# Fitting a minibinder to a mycolicibacterial phosphate transport regulator

The target was a phosphate transport system regulator from *Mycolicibacterium*. Its binding site lay across helices, where nonpolar side chains sat among charged ones, notably arginines. The binder was an 85-residue miniprotein. Every structure and binding effect described here was computed, not measured.

Target sequence: MRTEFHERLDALTTEASAMCALAASVMRHANTALLRTDEFDSAAMQSELSDLHARNRHLERSALVTLACEAPVASDLRFVVTALHIGADADRMGDLADHVARVVERRHPEPVVTDAVSGYFIKMGRNVVDLAEAAAGMVLDGDTARADQIRETDEFVNELHRRLFAVLMSPDWDGGVQRAVDLILLGRFYERFGDHAKGIANRIVFRTTGISPLRSDTDS

Starting binder: MKGMTLKELIEILKKAVKKLKKAGVPPITIFAFVFYNLNKYEKDNRVTNDDKEPDKILVSALEEVVEDDDELQEFAEKVKDFLLQ

Structure prediction before any mutation:
């Protein structure tokens, strides 16, 4: 009974970790769409995105069955709630990657990313995938020591995002209005994807320590 | 920015838009500035669960900041159409 219940909790955690890794894979496809459009496999990306959404629905049902059929104590409830939140974050990360591909489709056949900004998107794309993969590992092993590196990588993504906007806010911007709007949207999608990955890491810290960043929010 | 309400930020940005227009700053540059600050505010005040619609909050704020400028409104519509469709 108790051993069987812990096996159910482990299965939820393993699935949540797999969903984070799948979200990273969906974003890798989106990065290819944006930066190497001729190599983009739209069918493969849509299949993975569909799988991610289906996995989230299954995770939600499995969590409900676990809570309805078991008698969880407070710490067990925290595990289930954490898995549900992680699944939701991974699901949203997949949708953000899909938005990146949609921006590319709207401009097709013209490229969205020009040489002036390609370095920012190469780096943002690589680092947000790294964040999602690091978060997936952290979900699985519970190792909160990874949180510092995840925070630093997220800060680097936020810096790249700021520098992108500095280019767009320059009076010398000559890429045109539509491209500027597309790049503004892309910047938000990458920043939000990274933020969800960091949020997953924060949930693991909370699950392990019981301390939420929001609980210590007394504004001093 | 700490302790600042969204309404207060919108009023500050409205004033900034007027000054930047008088200074001859291109409309797309003004829009990028407005978007960046609203996006940062939304990020800094983001609720932990993402079941909310942060895109709706961002678009609503954008529309209010630019409500008196036809060209900036066009840019806001492009963002709205993508995010909320």

Each mutant was built from, and compared with, the best binder so far, called the current lead.

## 1. Phe75Met + Lys78Tyr

Following Phe75Met + Lys78Tyr, predicted binding was enhanced. On binder helix 4, Met75 kept the contact with target Val177 and reached Val181. Tyr78 preserved the lysine's contacts with target Gln178 and Val181, adding a hydrogen bond to Asp182 and packing on Leu185. Fuller coverage of this nonpolar patch probably helped, and both changes were carried forward.

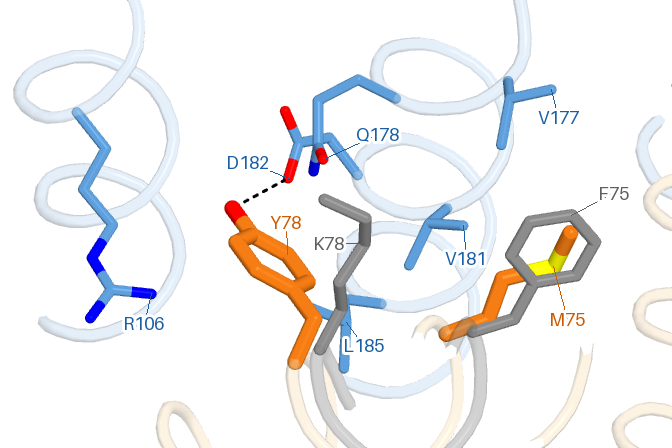
Lys78Tyr and Phe75Met near target Val177, Val181 and Asp182, with old side chains gray, new ones orange and target residues blue. Here and below, any dashes link polar atoms that lie close in one sampled model; the description keeps to bonds found in a majority of the models.

## 2. Thr29Ala + Arg46His

Relative to the current lead, Thr29Ala + Arg46His made a better predicted binder. Ala29, on helix 2, still packed against target Met169. The loop residue Arg46 had formed salt bridges with target Glu191 and Asp195 but lay near Arg188 and Arg192; histidine withdrew from all of them. Relief of repulsion may have outweighed the lost bridges. Binder Ala32 also gained contact with target Ile184. Both changes were kept.

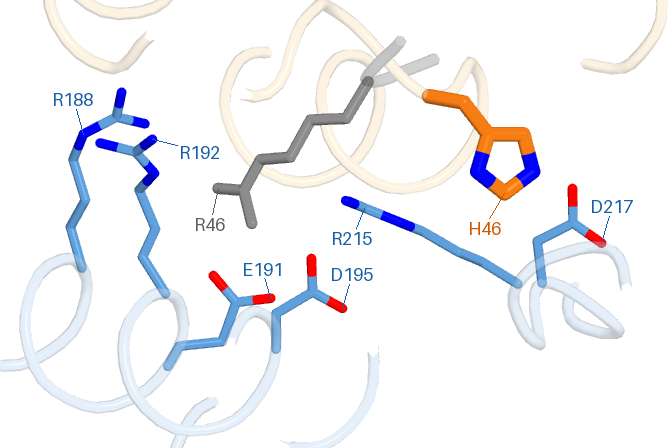
Arg46His beside target Arg188, Glu191, Arg192 and Asp195.

## 3. Tyr36Glu + Phe82Trp

Tyr36Glu + Phe82Trp hurt predicted binding. On helix 2, Tyr36 had lain against target His161, Arg162 and Phe165, whereas glutamate reached only Phe165. Trp82, on helix 4, met the same target residues as phenylalanine. Lost packing at 36 was the more visible cost, although the larger ring could also have fitted less well.

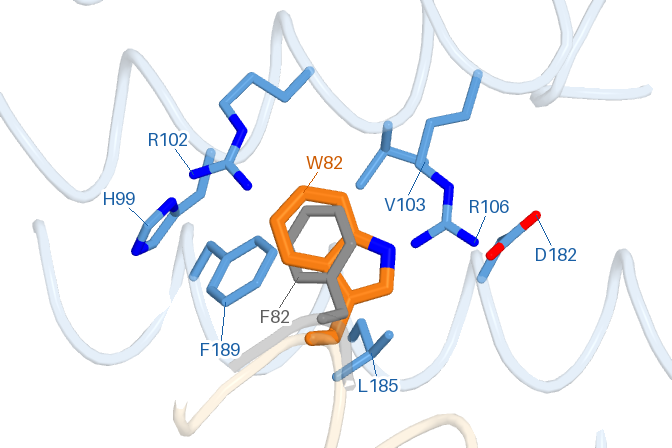
Phe82Trp among target His99, Arg102, Val103, Leu185 and Phe189.

## 4. Asn39Glu + Leu58Trp

With Asn39Glu + Leu58Trp, computed binding was reduced. On helix 2, Glu39 exchanged hydrogen bonds to target Arg188 and Glu191 for a salt bridge with Arg188 and a hydrogen bond to His161. Trp58, on helix 3, packed on Arg188 as leucine had, and binder Ala32 lost target Ile184. These contacts did not clearly explain the decline.

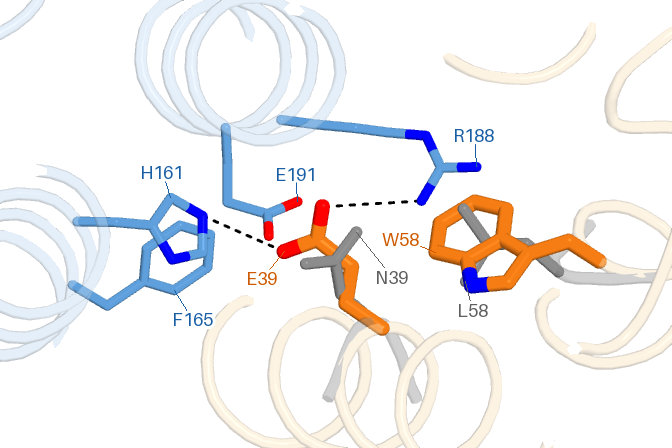
Asn39Glu and Leu58Trp near target His161, Arg188 and Glu191.

## 5. Ala29Val + Tyr78Arg

Against the current lead, Ala29Val + Tyr78Arg gave a poorer predicted binder. Val29 simply maintained contact with target Met169. Arg78 formed a salt bridge with target Asp182, but gave up Leu185 and brought positive charge near Arg106 and Arg107. The neutral ring appeared better suited to these surroundings.

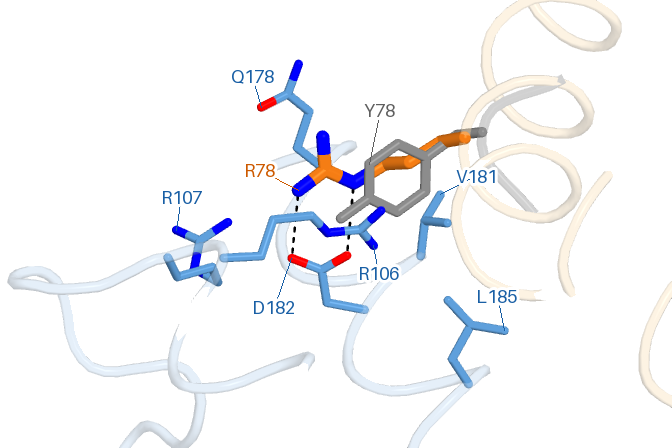
Tyr78Arg near target Arg106, Arg107, Asp182 and Leu185.

## 6. Phe31Ile + Asp51Gly

Phe31Ile + Asp51Gly weakened modelled binding. Phe31, on helix 2, had rested on target Val181 and Ile184; the shorter isoleucine only grazed Ile184. Glycine at 51 removed a salt bridge to target Arg92 and may have loosened helix 3. Either loss could have been responsible.

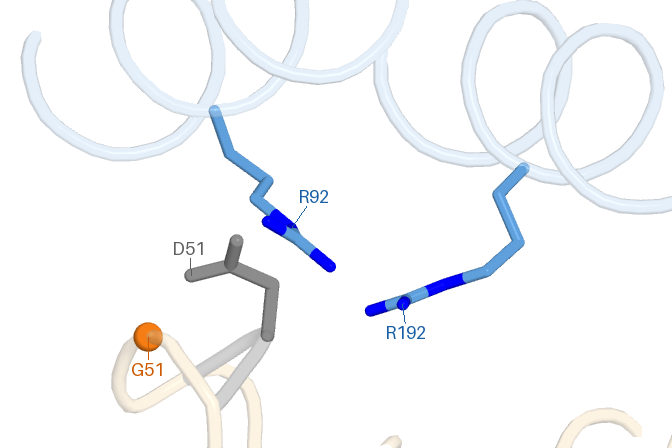
Asp51Gly beside target Arg92 and Arg192.

## 7. Glu42Lys + Tyr78Gln

After Glu42Lys + Tyr78Gln, predicted binding was greatly reduced. Glu42, on helix 2, had paired with target Arg188 and Arg192, and lysine replaced that attraction with a like charge near Arg188. Gln78 hydrogen-bonded to target Gln178 but lacked the tyrosine's packing. Charge complementarity and nonpolar contact thus seemed to suffer together.

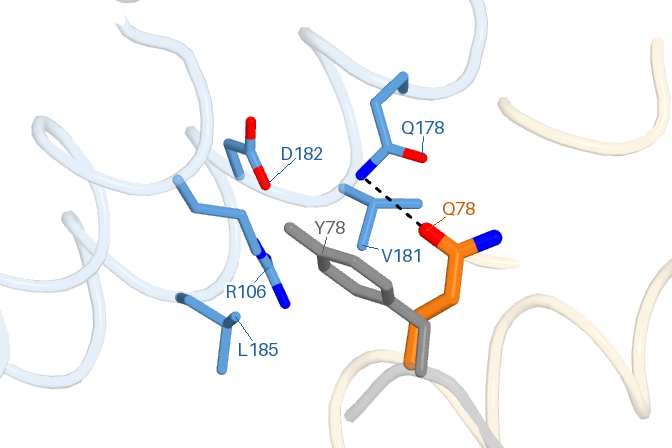
Tyr78Gln near target Gln178, Val181, Asp182 and Leu185.

## 8. Phe33Val + Phe35Leu

Compared with the current lead, Phe33Val + Phe35Leu made a far poorer predicted binder. Val33 still touched target Met169. Phe35, however, had spanned target Phe165, Ile184 and Arg188, and leucine retained only Ile184. Binder Phe31 and Ala32 also lost Ile184, suggesting that the smaller side chains unsettled the seating of helix 2.

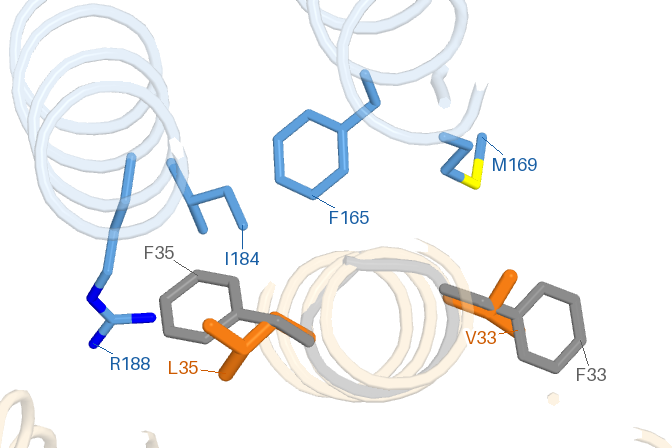
Phe35Leu and Phe33Val facing target Phe165, Met169, Ile184 and Arg188.

## 9. Ala32Arg + Met75Phe

Ala32Arg + Met75Phe badly hurt computed binding. Ala32 had sat against target Phe165 and Ile184. Arginine left Phe165, reached Met169 and hydrogen-bonded to the Leu168 backbone, while binder residues 31, 33 and 36 lost contacts. A long, charged side chain probably crowded this nonpolar spot. Restoring Phe75 also surrendered target Val181.

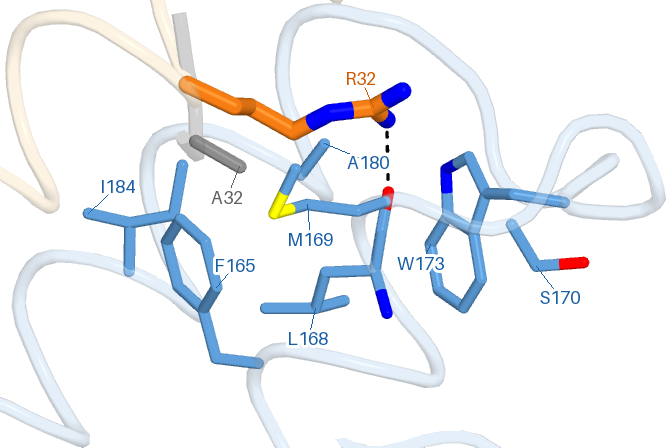
Ala32Arg among target Phe165, Leu168, Met169 and Ile184.

## 10. Asn39Arg + Asp55Tyr

Following Asn39Arg + Asp55Tyr, predicted binding fell steeply. Asn39 had hydrogen-bonded to target Arg188 and Glu191, and Asp55, on helix 3, had formed salt bridges with Arg188 and Arg192. Neither replacement held a stable contact, and the binder shifted position. Adding positive charge while removing negative charge likely clashed with these arginines.

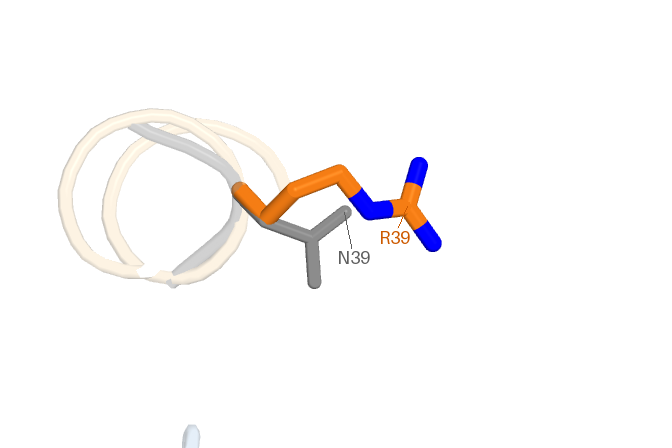
Asn39Arg, with the old binder laid onto the new pose and no target residue close enough to draw.

## 11. Lys43Tyr + Pro54Asp

Relative to the current lead, Lys43Tyr + Pro54Asp gave a roughly equivalent predicted binder. On helix 2, Tyr43 traded salt bridges with target Asp154, Glu191 and Asp195 for packing and hydrogen bonds to Asp154 and Asn158. On helix 3, Asp54 formed a salt bridge with target Arg192, which proline had only brushed. Gains and losses may have cancelled, and neither change was kept.

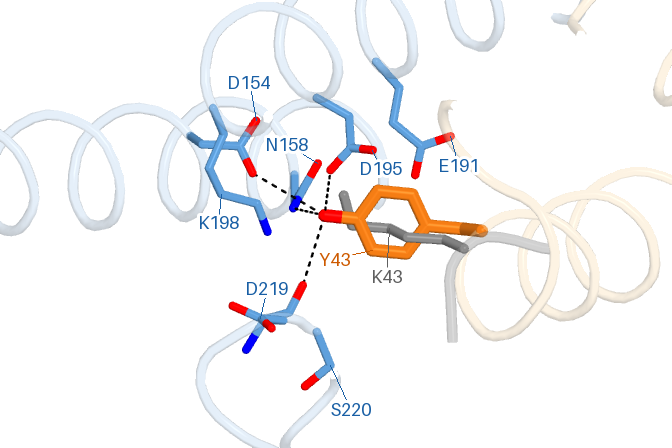
Lys43Tyr near target Asp154, Asn158, Glu191 and Asp195.

## 12. Glu42Tyr + Lys43Arg

Glu42Tyr + Lys43Arg impaired predicted binding. Tyr42 lost the salt bridges to target Arg188 and Arg192. Arg43 still paired with target Glu191, but no longer with Asp154 or Asp195. Since position 43 had already tolerated losing its charge, removal of the acid at 42 was the likelier cause.

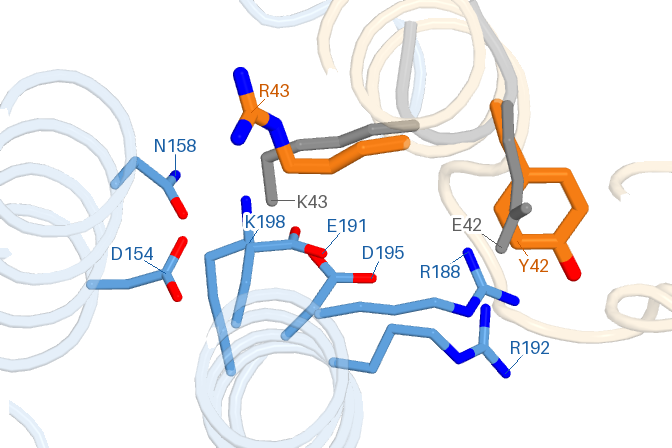
Lys43Arg and Glu42Tyr near target Arg188, Glu191, Arg192 and Asp195.

## 13. Asn39Glu + Pro54Leu

With Asn39Glu + Pro54Leu, modelled binding was enhanced. Glu39 again engaged target Arg188 and His161. Leu54 packed against target Arg192, and nearby binder Asp51 gained Leu96 and His196. Because Glu39 also appeared in the poorer mutant 4, its partner evidently mattered: Leu54 may have seated helix 3 better, Trp58 may have been harmful, or both. The pair was carried forward.

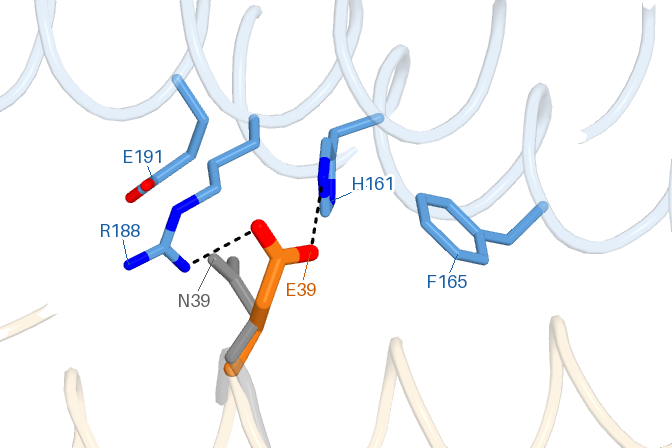
Asn39Glu beside target His161, Arg188 and Glu191.

## 14. Ala29Leu + Phe31Glu

Against the current lead, Ala29Leu + Phe31Glu made a much poorer predicted binder. Leu29 stayed on target Met169, but Glu31 abandoned Val181 and Ile184. The binder moved, and its Phe35 lost target Arg188. Burying a carboxylate against nonpolar side chains is costly, which probably explained the displacement.

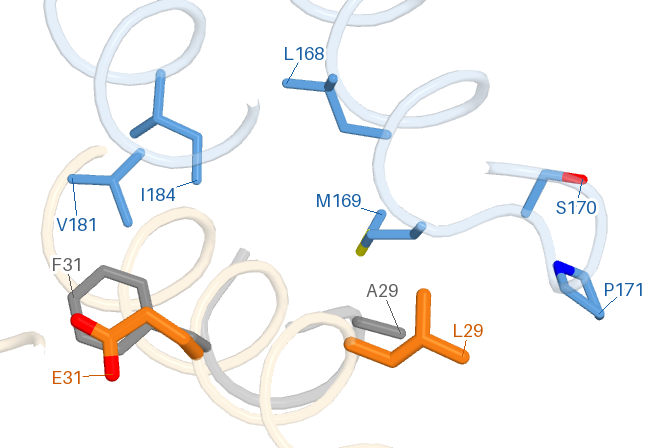
Ala29Leu and Phe31Glu near target Met169, Val181 and Ile184.

## 15. Ala32Val + Phe82Ile

Ala32Val + Phe82Ile hurt computed binding. Val32 extended its packing from target Phe165 to Leu168, Met169 and Ile184. Ile82 kept target Arg106 and Leu185 but lost His99, Arg102, Val103 and Phe189. The smaller, branched side chain apparently underfilled this pocket, though crowding by valine could not be excluded.

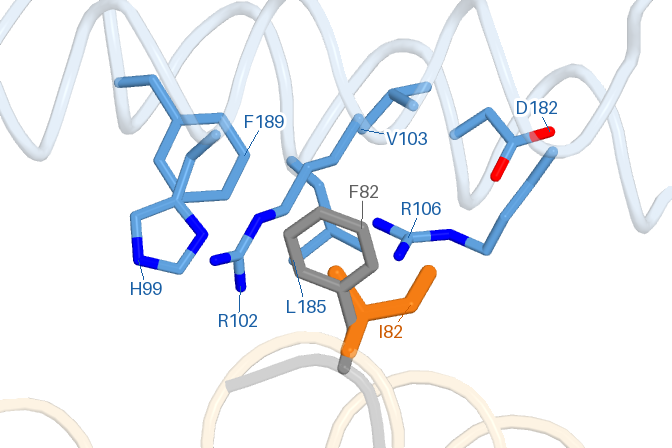
Phe82Ile among target His99, Arg102, Val103, Arg106, Leu185 and Phe189.

## 16. Lys43Thr + Leu58Ile

Following Lys43Thr + Leu58Ile, predicted binding was essentially unaltered. Thr43 gave up the salt bridges with target Glu191 and Asp195, while Ile58 packed more closely on Arg188 than leucine had. As in mutant 11, the lysine seemed dispensable. The current lead stood.

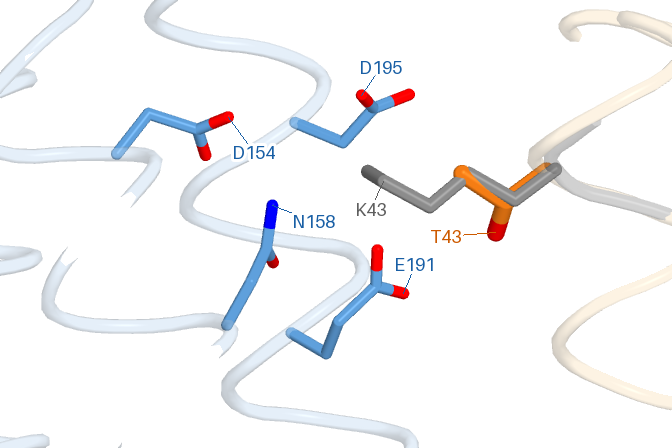
Lys43Thr near target Glu191 and Asp195.

## 17. Phe33Leu + Tyr36Ile

Compared with the current lead, Phe33Leu + Tyr36Ile yielded a similar predicted binder. Leu33 retained target Met169, and Ile36 preserved the packing on His161, Arg162 and Phe165 that glutamate had partly lost. Nonpolar bulk seemed sufficient at both positions, but neither change was adopted.

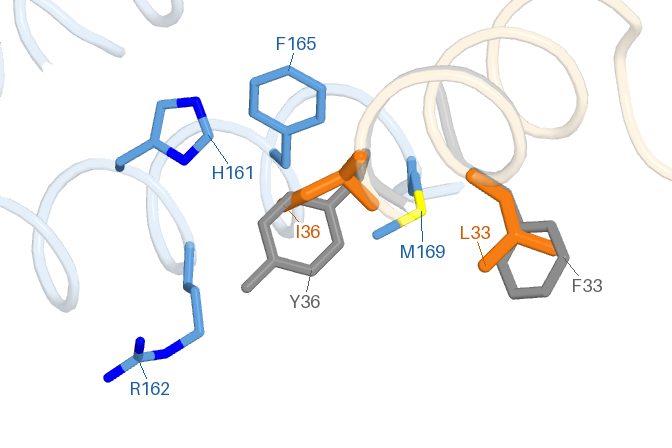
Tyr36Ile and Phe33Leu against target His161, Arg162, Phe165 and Met169.

## The resulting design

Mutant 13 was the best overall, carrying Thr29Ala + Asn39Glu + Arg46His + Pro54Leu + Phe75Met + Lys78Tyr. It was predicted to bind far better than the starting design, with a confidently modelled interface.

Final binder: MKGMTLKELIEILKKAVKKLKKAGVPPIAIFAFVFYNLEKYEKDNHVTNDDKELDKILVSALEEVVEDDDELQEMAEYVKDFLLQ

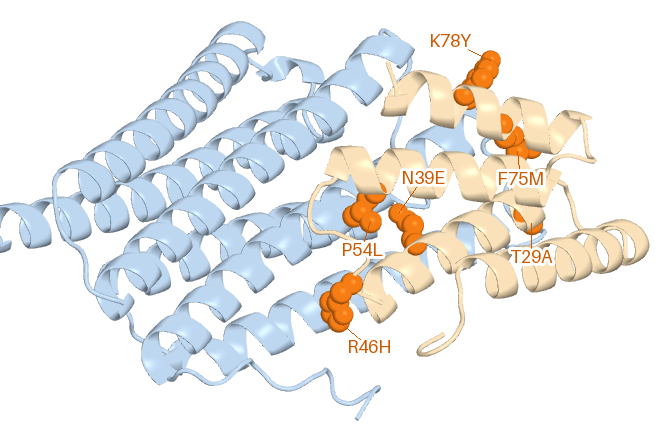
The final complex, with the target pale blue, the binder pale orange and side chains differing from the start as orange spheres.

## What the target wanted from a binder

Because changes came in pairs, preferences at single positions remained inferences. The predictions favored broad packing: binder Phe31 on target Val181 and Ile184, Phe35 across Phe165, Ile184 and Arg188, and Phe82 in the pocket around Val103 and Phe189. Met75 and Tyr78 extended this coverage along helix 4. Alanine suited binder positions 29 and 32, while 33 and 36 accepted aromatic or large aliphatic side chains.

Around target Arg188 and Arg192, the predictions favored binder acids at 42 and 55, Glu39 together with Leu54, and histidine over arginine at 46; position 43 was permissive. They disfavored added positive charge near the target's arginines, charged side chains on its nonpolar patch, and smaller replacements for the phenylalanines at 31, 35 and 82.